User: The target is a DUF2283 domain-containing protein from Methanosarcinaceae. What site does this antibody Fv face?

Target: MVQKVISRKGDTSDYDMENDSFFAYSSKMKYKSSIDINGIILDVAEDNSIMGVEILDVSNRLGVSKFDMKNYKSLEMTVDISENVIEVEITFGILKRNRPIPHVVAATALNSMHLPEGSGSLAVVA

Starting Fv: VH: QVQLVQSGAEVKKPGASVKVSCKASGYTYPNDMIHWVRQAPGQGLEWMGRIYLADDFAKYAPRLQDRVTMTRDTSTSTVYMELSSLRSEDTAVYYCARSDPENPFSMAYWGQGTTVTVSS VL: DVVMTQSPLSLPVTLGQPASISCKSSQSLEDETGPINLNWFQQRPGQSPRRLIYEVSIRSSGVPDRFSGSGSGTDFTLKISRVEAEDVGVYYCMQALQGLATFGQGTRLEIK

Modelled complex:
């Protein structure tokens, strides 16, 4: 049962080229905990909504160079939570020749924290 | 030189399942995605879902999510669409369609189609 | 669900004359995070669909320049500047907002 869709705009993002990691979050939420979904780390707020994301090894996961990652323009993340499973899909817009080209990563893990069923999204424009 | 080659026509009875294959040739890229679209006789196109070629992550049209399953075999660059609990209204041509590097959601290349007939 | 509504559903055209097909979405397809995923497909009789246009206005390789796409928000248009005999077929718009696709009903183009 999908109970509620919570859409959120993030206000902070950065690509760390040295460590090849990316993060985005909404600074207006109170952090509660994080969930690691195969190298996609979801930050959960006190109200159990998704407030942020960190993606490890992000250039390799997207199939782009680290230099390409510096040209990111946007991110849209959707999270679908069921009784047993959490599914996340992230679309990056990365500029090539002045056009944002979509690149997608996805991952699935167990809902070991027993988060409420539902859907959420996080969007960031750089 | 991108080609999508689908498995052959199927005739099934109501209540059975069908599994259609789609083999992708040409080079592969990390965000390679296969969509499935069907077309009943004399009708328009209906999107069924999509799956990454390199991952088992799939999304399905809400109307079909209880009956459709998409899987892949990375060793052969082949994806499969299985539709269960078949009804006569599932009689259609089933197409696979592949993205290109410019946009994963744009269905750049299409297979030849697979006719599935569900006879009462 | 995003509903795509095409008009007209049947489009008889005199050879050599322009044709225009409208596609309207039940909600805005604008997306701050990426391109508008509004696509046009052609299906000639007895053939698989063929992509004509993606991202509203970008012509696929090998598509003649007499085909053009435009639009924004909820209103999109495919134009054929001069209809030729090989243009007979059914034309579909498709949106893919948030990666879930829906097609319009199709527009059948015929020569008068």
């Amino acid at each position: 049962m999908v109970q509620k869709v919570i859409s959120r705009k993030g206000d902070t993002s950065d690509y760390d080229m040295e460590n090849d990691s990316f993060f985005a979050y909404s600074s207006k939420m109170k952090y509660k905990s994080s969930i690691d979904i195969n190298g996609i780390i979801l930050d959960v707020a006190e109200d159990n909504s998704i407030m942020g994301v960190e993606i490890l090894d992000v250039s390799n996961r997207l199939g782009v160079s680290k230099f390409d990652m510096k040209n990111y323009k946007s991110l849209e993340m959707t999270v679908d939570i069921s009784e047993n499973v959490i599914e996340v899909e992230i679309t990056f817009g990365i500029l090539k020749r002045n056009r944002p080209i979509p690149h997608v990563v996805a991952a699935t893990a167990l809902n070991s924290m027993h988060l409420p069923e539902g859907s959420g999204s996080l969007a960031v424009v750089a | 030189q991108v080609q999508l080659v689908q498995s052959g026509a199927e005739v099934k009875k109501p209540g059975a399942s069908v599994k259609v294959s789609c083999k992708a040739s040409g080079y592969t890229y990390p965000n390679d995605m296969i969509h499935w679209v069907r077309q009943a006789p004399g009708q328009g196109l209906e999107w069924m879902g999509r799956i990454y070629l390199a991952d088992d992550f799939a999304k399905y049209a809400p109307r079909l999510q209880d009956r459709v399953t998409m899987t892949r075999d990375t060793s052969t660059s082949t994806v499969y669409m299985e539709l269960s609990s078949l009804r006569s209204e599932d009689t259609a041509v089933y197409y696979c369609a592949r993205s290109d590097p410019e946009n994963p959601f744009s269905m750049a290349y299409w297979g030849q189609g697979t006719t599935v007939t569900v006879s009462s | 669900d995003v509903v795509m509504t095409q008009s007209p559903l049947s489009l008889p055209v005199t050879l050599g004359q322009p044709a225009s097909i409208s596609c309207k979405s039940s909600q805005s397809l604008e997306d701050e995070t990426g391109p508008i995923n509004l696509n046009w497909f052609q299906q000639r009789p007895g053939q698989s669909p063929r992509r004509l246009i993606y991202e509203v206005s970008i012509r696929s390789s090998g598509v003649p320049d007499r085909f053009s796409g435009s639009g924004s928000g909820t209103d999109f248009t495919l134009k054929i500047s001069r209809v030729e005999a090989e243009d007979v077929g059914v034309y579909y718009c498709m949106q893919a907002l948030q990666g879930l696709a829906t097609f319009g009903q199709g527009t059948r183009l015929e020569i008068k």

Expert: The site is mostly strands, with nonpolar P102, V104 and A106 among charged residues such as E76, E89 and R99. Antibody residues carry VH or VL here, unprefixed residues are the target's, and numbering is sequential along each chain. All structures and effects on binding are a model's presumably reasonable estimates, not measurements.

User: Would VH F57I strengthen the antibody's grip on the target?

Expert: No, it greatly weakens the predicted grip. In CDR-H2, VH F57 rests against E87, E89 and A106. With isoleucine, the complex cannot be reliably placed, suggesting that a branched side chain is a poor substitute for a flat ring across these strands.

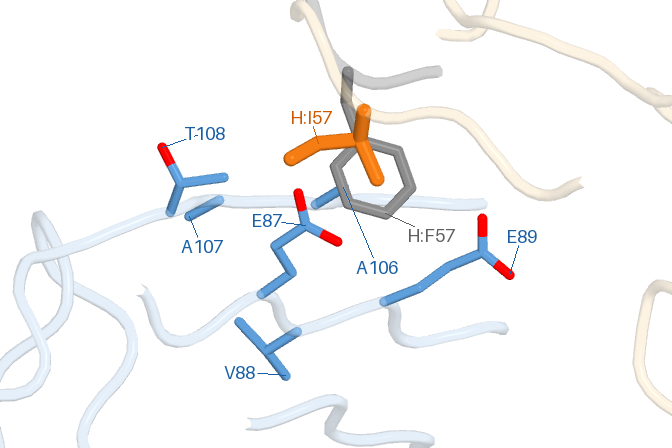
VH F57I near E87, E89 and A106, with the old side chain gray, the new one orange and target residues blue. The close-ups each come from a single predicted structure, whose polar contacts are dashed; the description keeps to bonds found in a majority of the models.

User: Does combining VH R50Y, VH F57R and VL E55W undermine what the running best does well?

Expert: Yes, it severely undermines predicted binding, leaving no trustworthy arrangement. The swaps remove that same ring and the salt bridges from VH R50 to E89 and VL E55 to R99. No single swap can be blamed, and the start remains the running best.

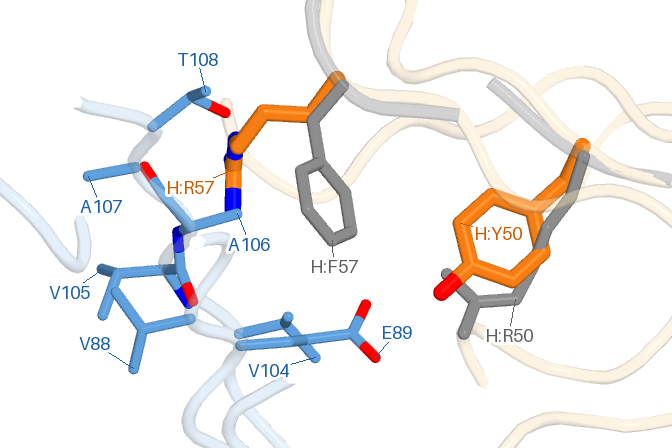
VH F57R and VH R50Y laid onto the earlier pose, near E89, V104 and A106.

User: What happens to binding in the VL T33V variant?

Expert: It likely stays put, so threonine is retained. Valine is similar in shape and keeps this CDR-L1 residue's backbone hydrogen bond to S74, along with packing against L75 and E76. It loses the hydroxyl's hydrogen bond to E76, which apparently adds little here.

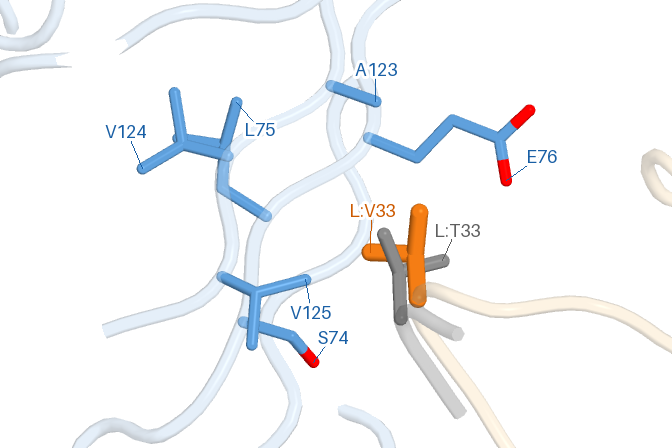
VL T33V beside S74, L75 and E76.

User: Does VL D31S improve binding?

Expert: Yes, predicted binding improves. The CDR-L1 aspartate puts a negative charge close to the negative E76, whereas neutral serine only grazes it. Relief from repulsion probably explains the gain, and this becomes the running best.

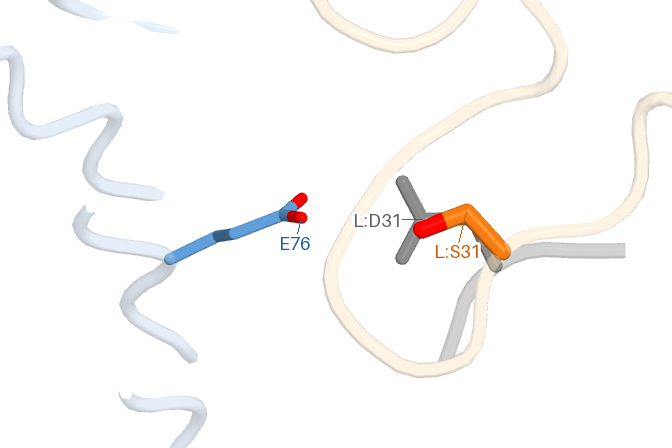
VL D31S beside E76.

User: Would VL Y54R strengthen the grip?

Expert: No, the modelled grip weakens. This framework tyrosine brushes R99, while arginine finds no lasting contact, and the salt bridge from VH E102 to R99 disappears. A positive charge near R99 may disturb that pairing, so tyrosine stays.

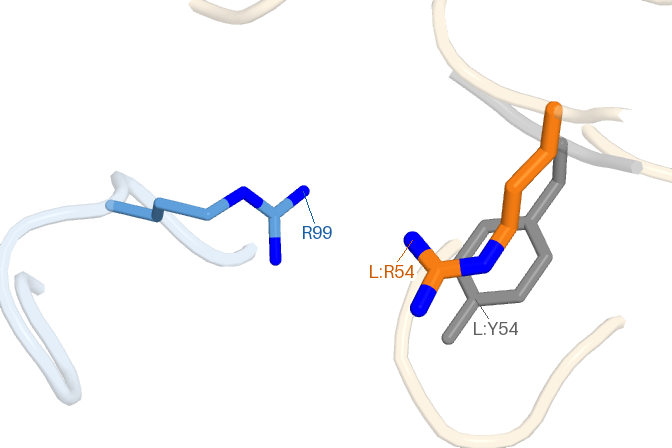
VL Y54R near R99.

User: Does VL E32D undermine the running best?

Expert: No, it is predicted to keep pace, though it is not carried forward. The shorter acid preserves this CDR-L1 position's salt bridge with K9. Elsewhere, VH K59 loses its bridge to D80 at no evident net cost.

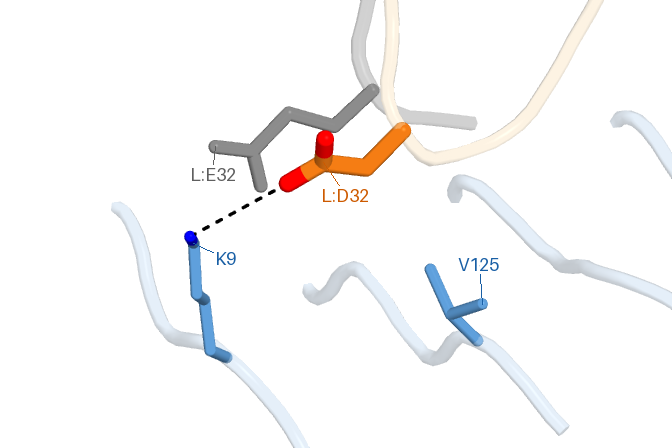
VL E32D near K9 and V125.

User: What happens to binding with VH F57L?

Expert: It is expected to fall sharply, and phenylalanine stays. The ring's packing against E87, E89 and A106 gives way to an uncertain complex. Since leucine fares like isoleucine, being hydrophobic seems insufficient here.

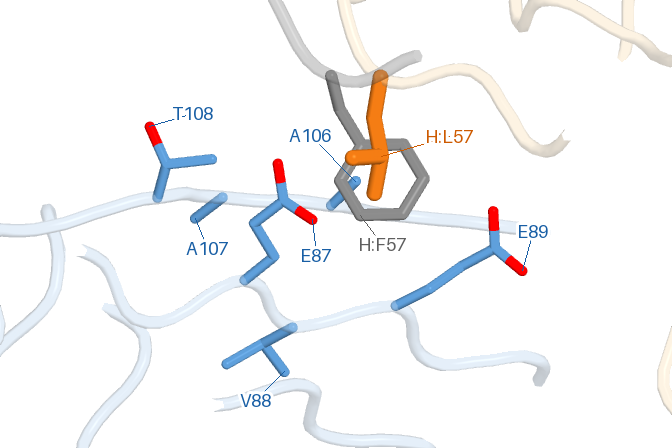
VH F57L near E87, E89 and A106.

User: Does VL P35W improve binding?

Expert: Yes, computed binding improves, making this the running best. The CDR-L1 proline hardly reaches P100 and P102, while tryptophan lies against G93, I101 and P102. Its broad ring plausibly covers nonpolar surface that proline leaves unused.

The loop also adjusts. VL S31 and the VL T33 backbone gain hydrogen bonds to E76, and VL E32 meets A123. VL T33 gives up its backbone bond to S74 and its packing with L75 and A123.

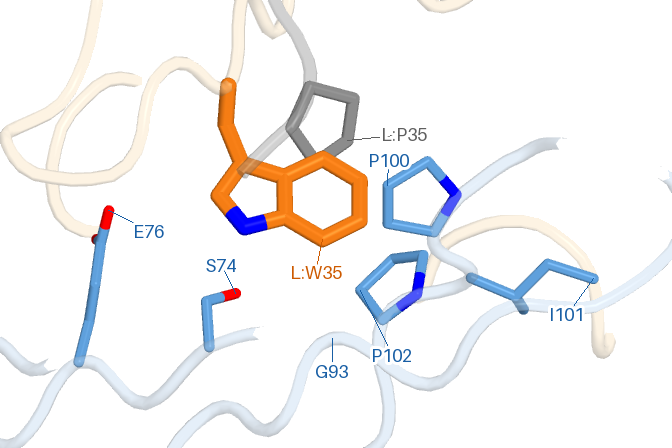
VL P35W near G93, I101 and P102.

User: Would VH N103I tighten the grip?

Expert: No, the predicted grip is far weaker, and the swap is dropped. The CDR-H3 asparagine sits against P102, but isoleucine only skims I101 and P102. VH E102 loses its salt bridge and backbone hydrogen bond to R99, and VH P30 leaves L62. New contacts with T108 and K96 do not compensate. The branched side chain may shift the loop away from its useful shape.

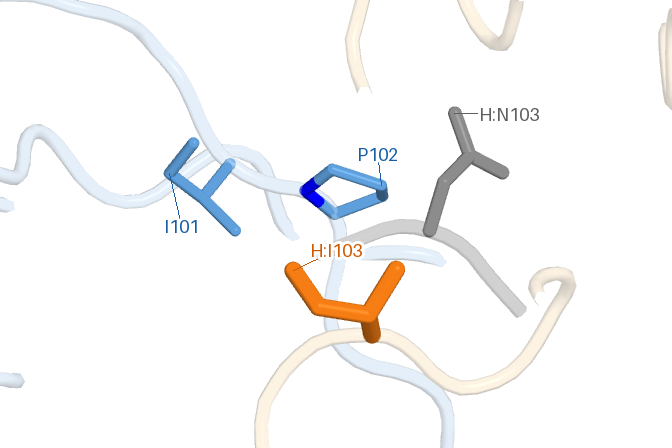
VH N103I beside I101 and P102.

User: Do VH Y52L, VH A58K and VL E32R together undermine the running best?

Expert: No, they are predicted to build on it, and all are carried forward. In CDR-H2, VH L52 still meets V104 but lacks tyrosine's hydrogen bond to E89 and contact with A106. VH K58, like the alanine before it, only grazes E87. VL R32 keeps the contact with A123 and adds hydrogen bonds to S121 and the R8 backbone.

Elsewhere, VH N31 gains packing and a hydrogen bond with H103, and VH D55 bonds to the A106 backbone. This step alone cannot apportion the credit.

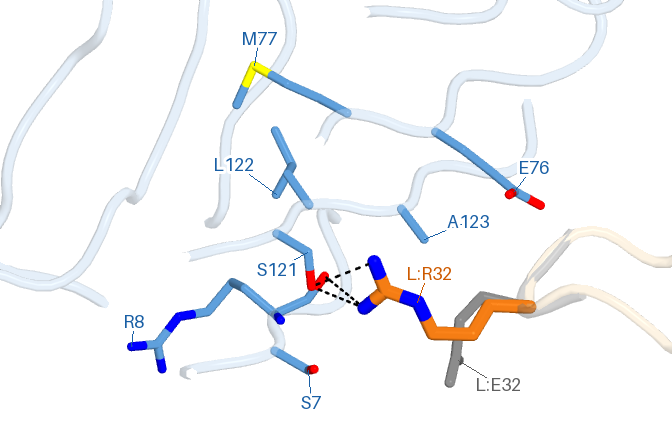
VL E32R near R8, S121 and A123.

User: What happens to binding in the VL R32E variant?

Expert: It likely stays put, and arginine is retained. Glutamate loses the bonds to R8 and S121, but still meets A123 and bonds to E76 through its own backbone. Since reversing the charge matters so little, the previous step's gain probably comes from one or both VH swaps.

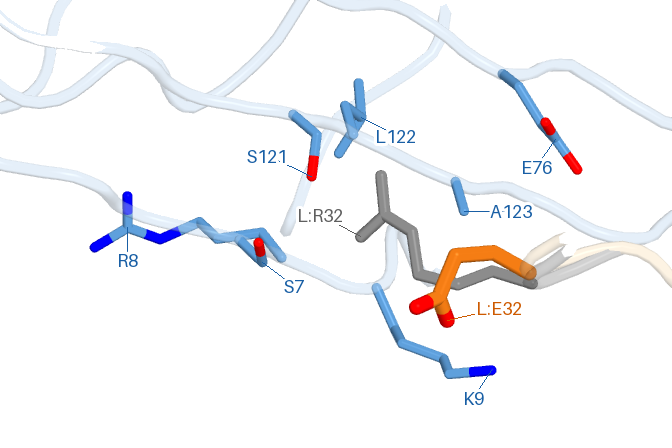
VL R32E near R8, E76, S121 and A123.

User: Does VH F105S improve binding?

Expert: No, it makes predicted binding worse. The CDR-H3 phenylalanine leans on V104, a nonpolar contact that small, polar serine apparently cannot replace. VH E102 also loses its salt bridge to R97 and backbone bond to R99, while VH K59 switches from D80 to E89. The running best stands.

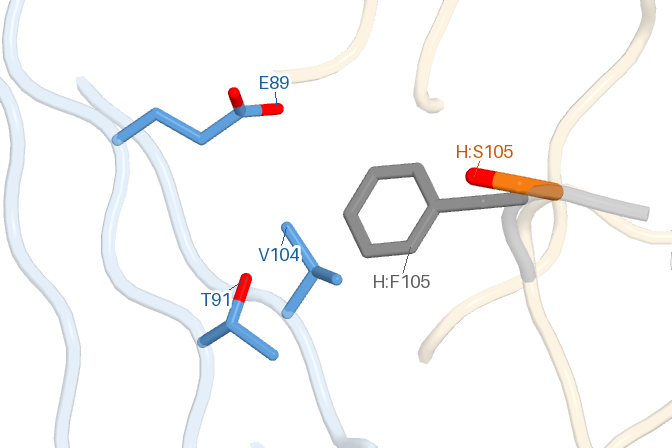
VH F105S near E89, T91 and V104.

User: Would VH F57W strengthen the grip?

Expert: No, the modelled grip weakens, so phenylalanine remains. Tryptophan still covers E87, E89 and A106 and adds a hydrogen bond to E89, but misses V88 and A107. VH K59 again trades D80 for E89. The loss is milder than with isoleucine or leucine, suggesting that an aromatic ring helps and that its size and shape matter too.

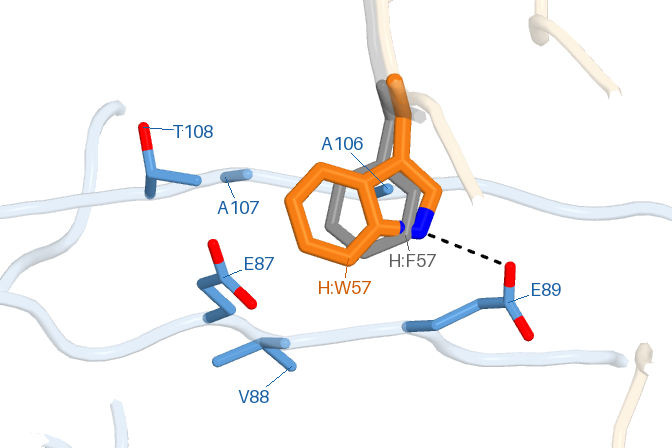
VH F57W near E87, V88, E89, A106 and A107.

User: Does VL Y54F undermine the running best?

Expert: No, it keeps pace in the predictions, without replacing it. Either ring makes only glancing contact with R99, so the hydroxyl seems dispensable.

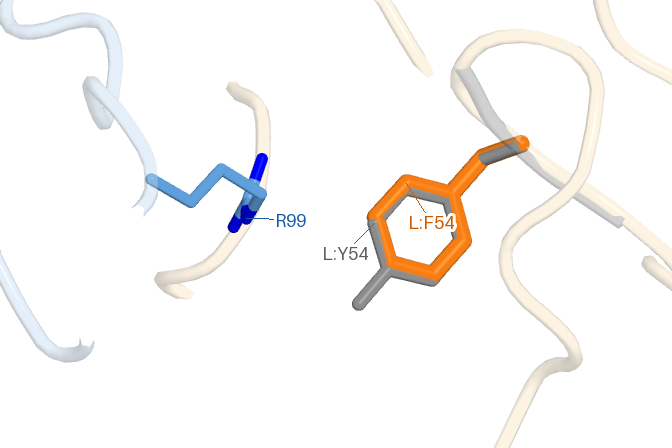
VL Y54F near R99.

User: Which design ranks highest overall?

Expert: The one carrying VH Y52L, VH A58K, VL D31S, VL E32R and VL P35W. It ranks far above the start, with a confidently predicted interface.

Its sequence: VH: QVQLVQSGAEVKKPGASVKVSCKASGYTYPNDMIHWVRQAPGQGLEWMGRILLADDFKKYAPRLQDRVTMTRDTSTSTVYMELSSLRSEDTAVYYCARSDPENPFSMAYWGQGTTVTVSS VL: DVVMTQSPLSLPVTLGQPASISCKSSQSLESRTGWINLNWFQQRPGQSPRRLIYEVSIRSSGVPDRFSGSGSGTDFTLKISRVEAEDVGVYYCMQALQGLATFGQGTRLEIK

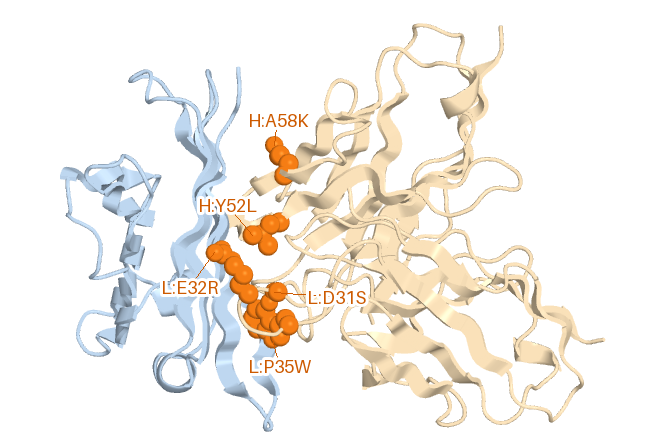
The whole final complex, with the target pale blue, the antibody pale orange and side chains that differ from the start as orange spheres.

User: What does this target want from a binder?

Expert: The predictions favor rings against its strands: phenylalanine at VH 57 over E87 to E89 and A106, phenylalanine at VH 105 on V104, and tryptophan at VL 35 by G93, I101 and P102. They also favor asparagine at VH 103 and a small neutral residue at VL 31, facing E76.

Complementary charges surround these in the model, with VH R50 at E89, VH K59 at D80 and E87, and VH E102 and VL E55 at R99, though no step tests them singly. VH L52 and VH K58 are supported only as a pair. VL 32 tolerates either charge, VL 33 accepts valine, and VL 54 accepts phenylalanine.

The predictions argue against an acid facing E76, arginine at VL 54, isoleucine at VH 103, serine at VH 105, and aliphatic or larger side chains at VH 57.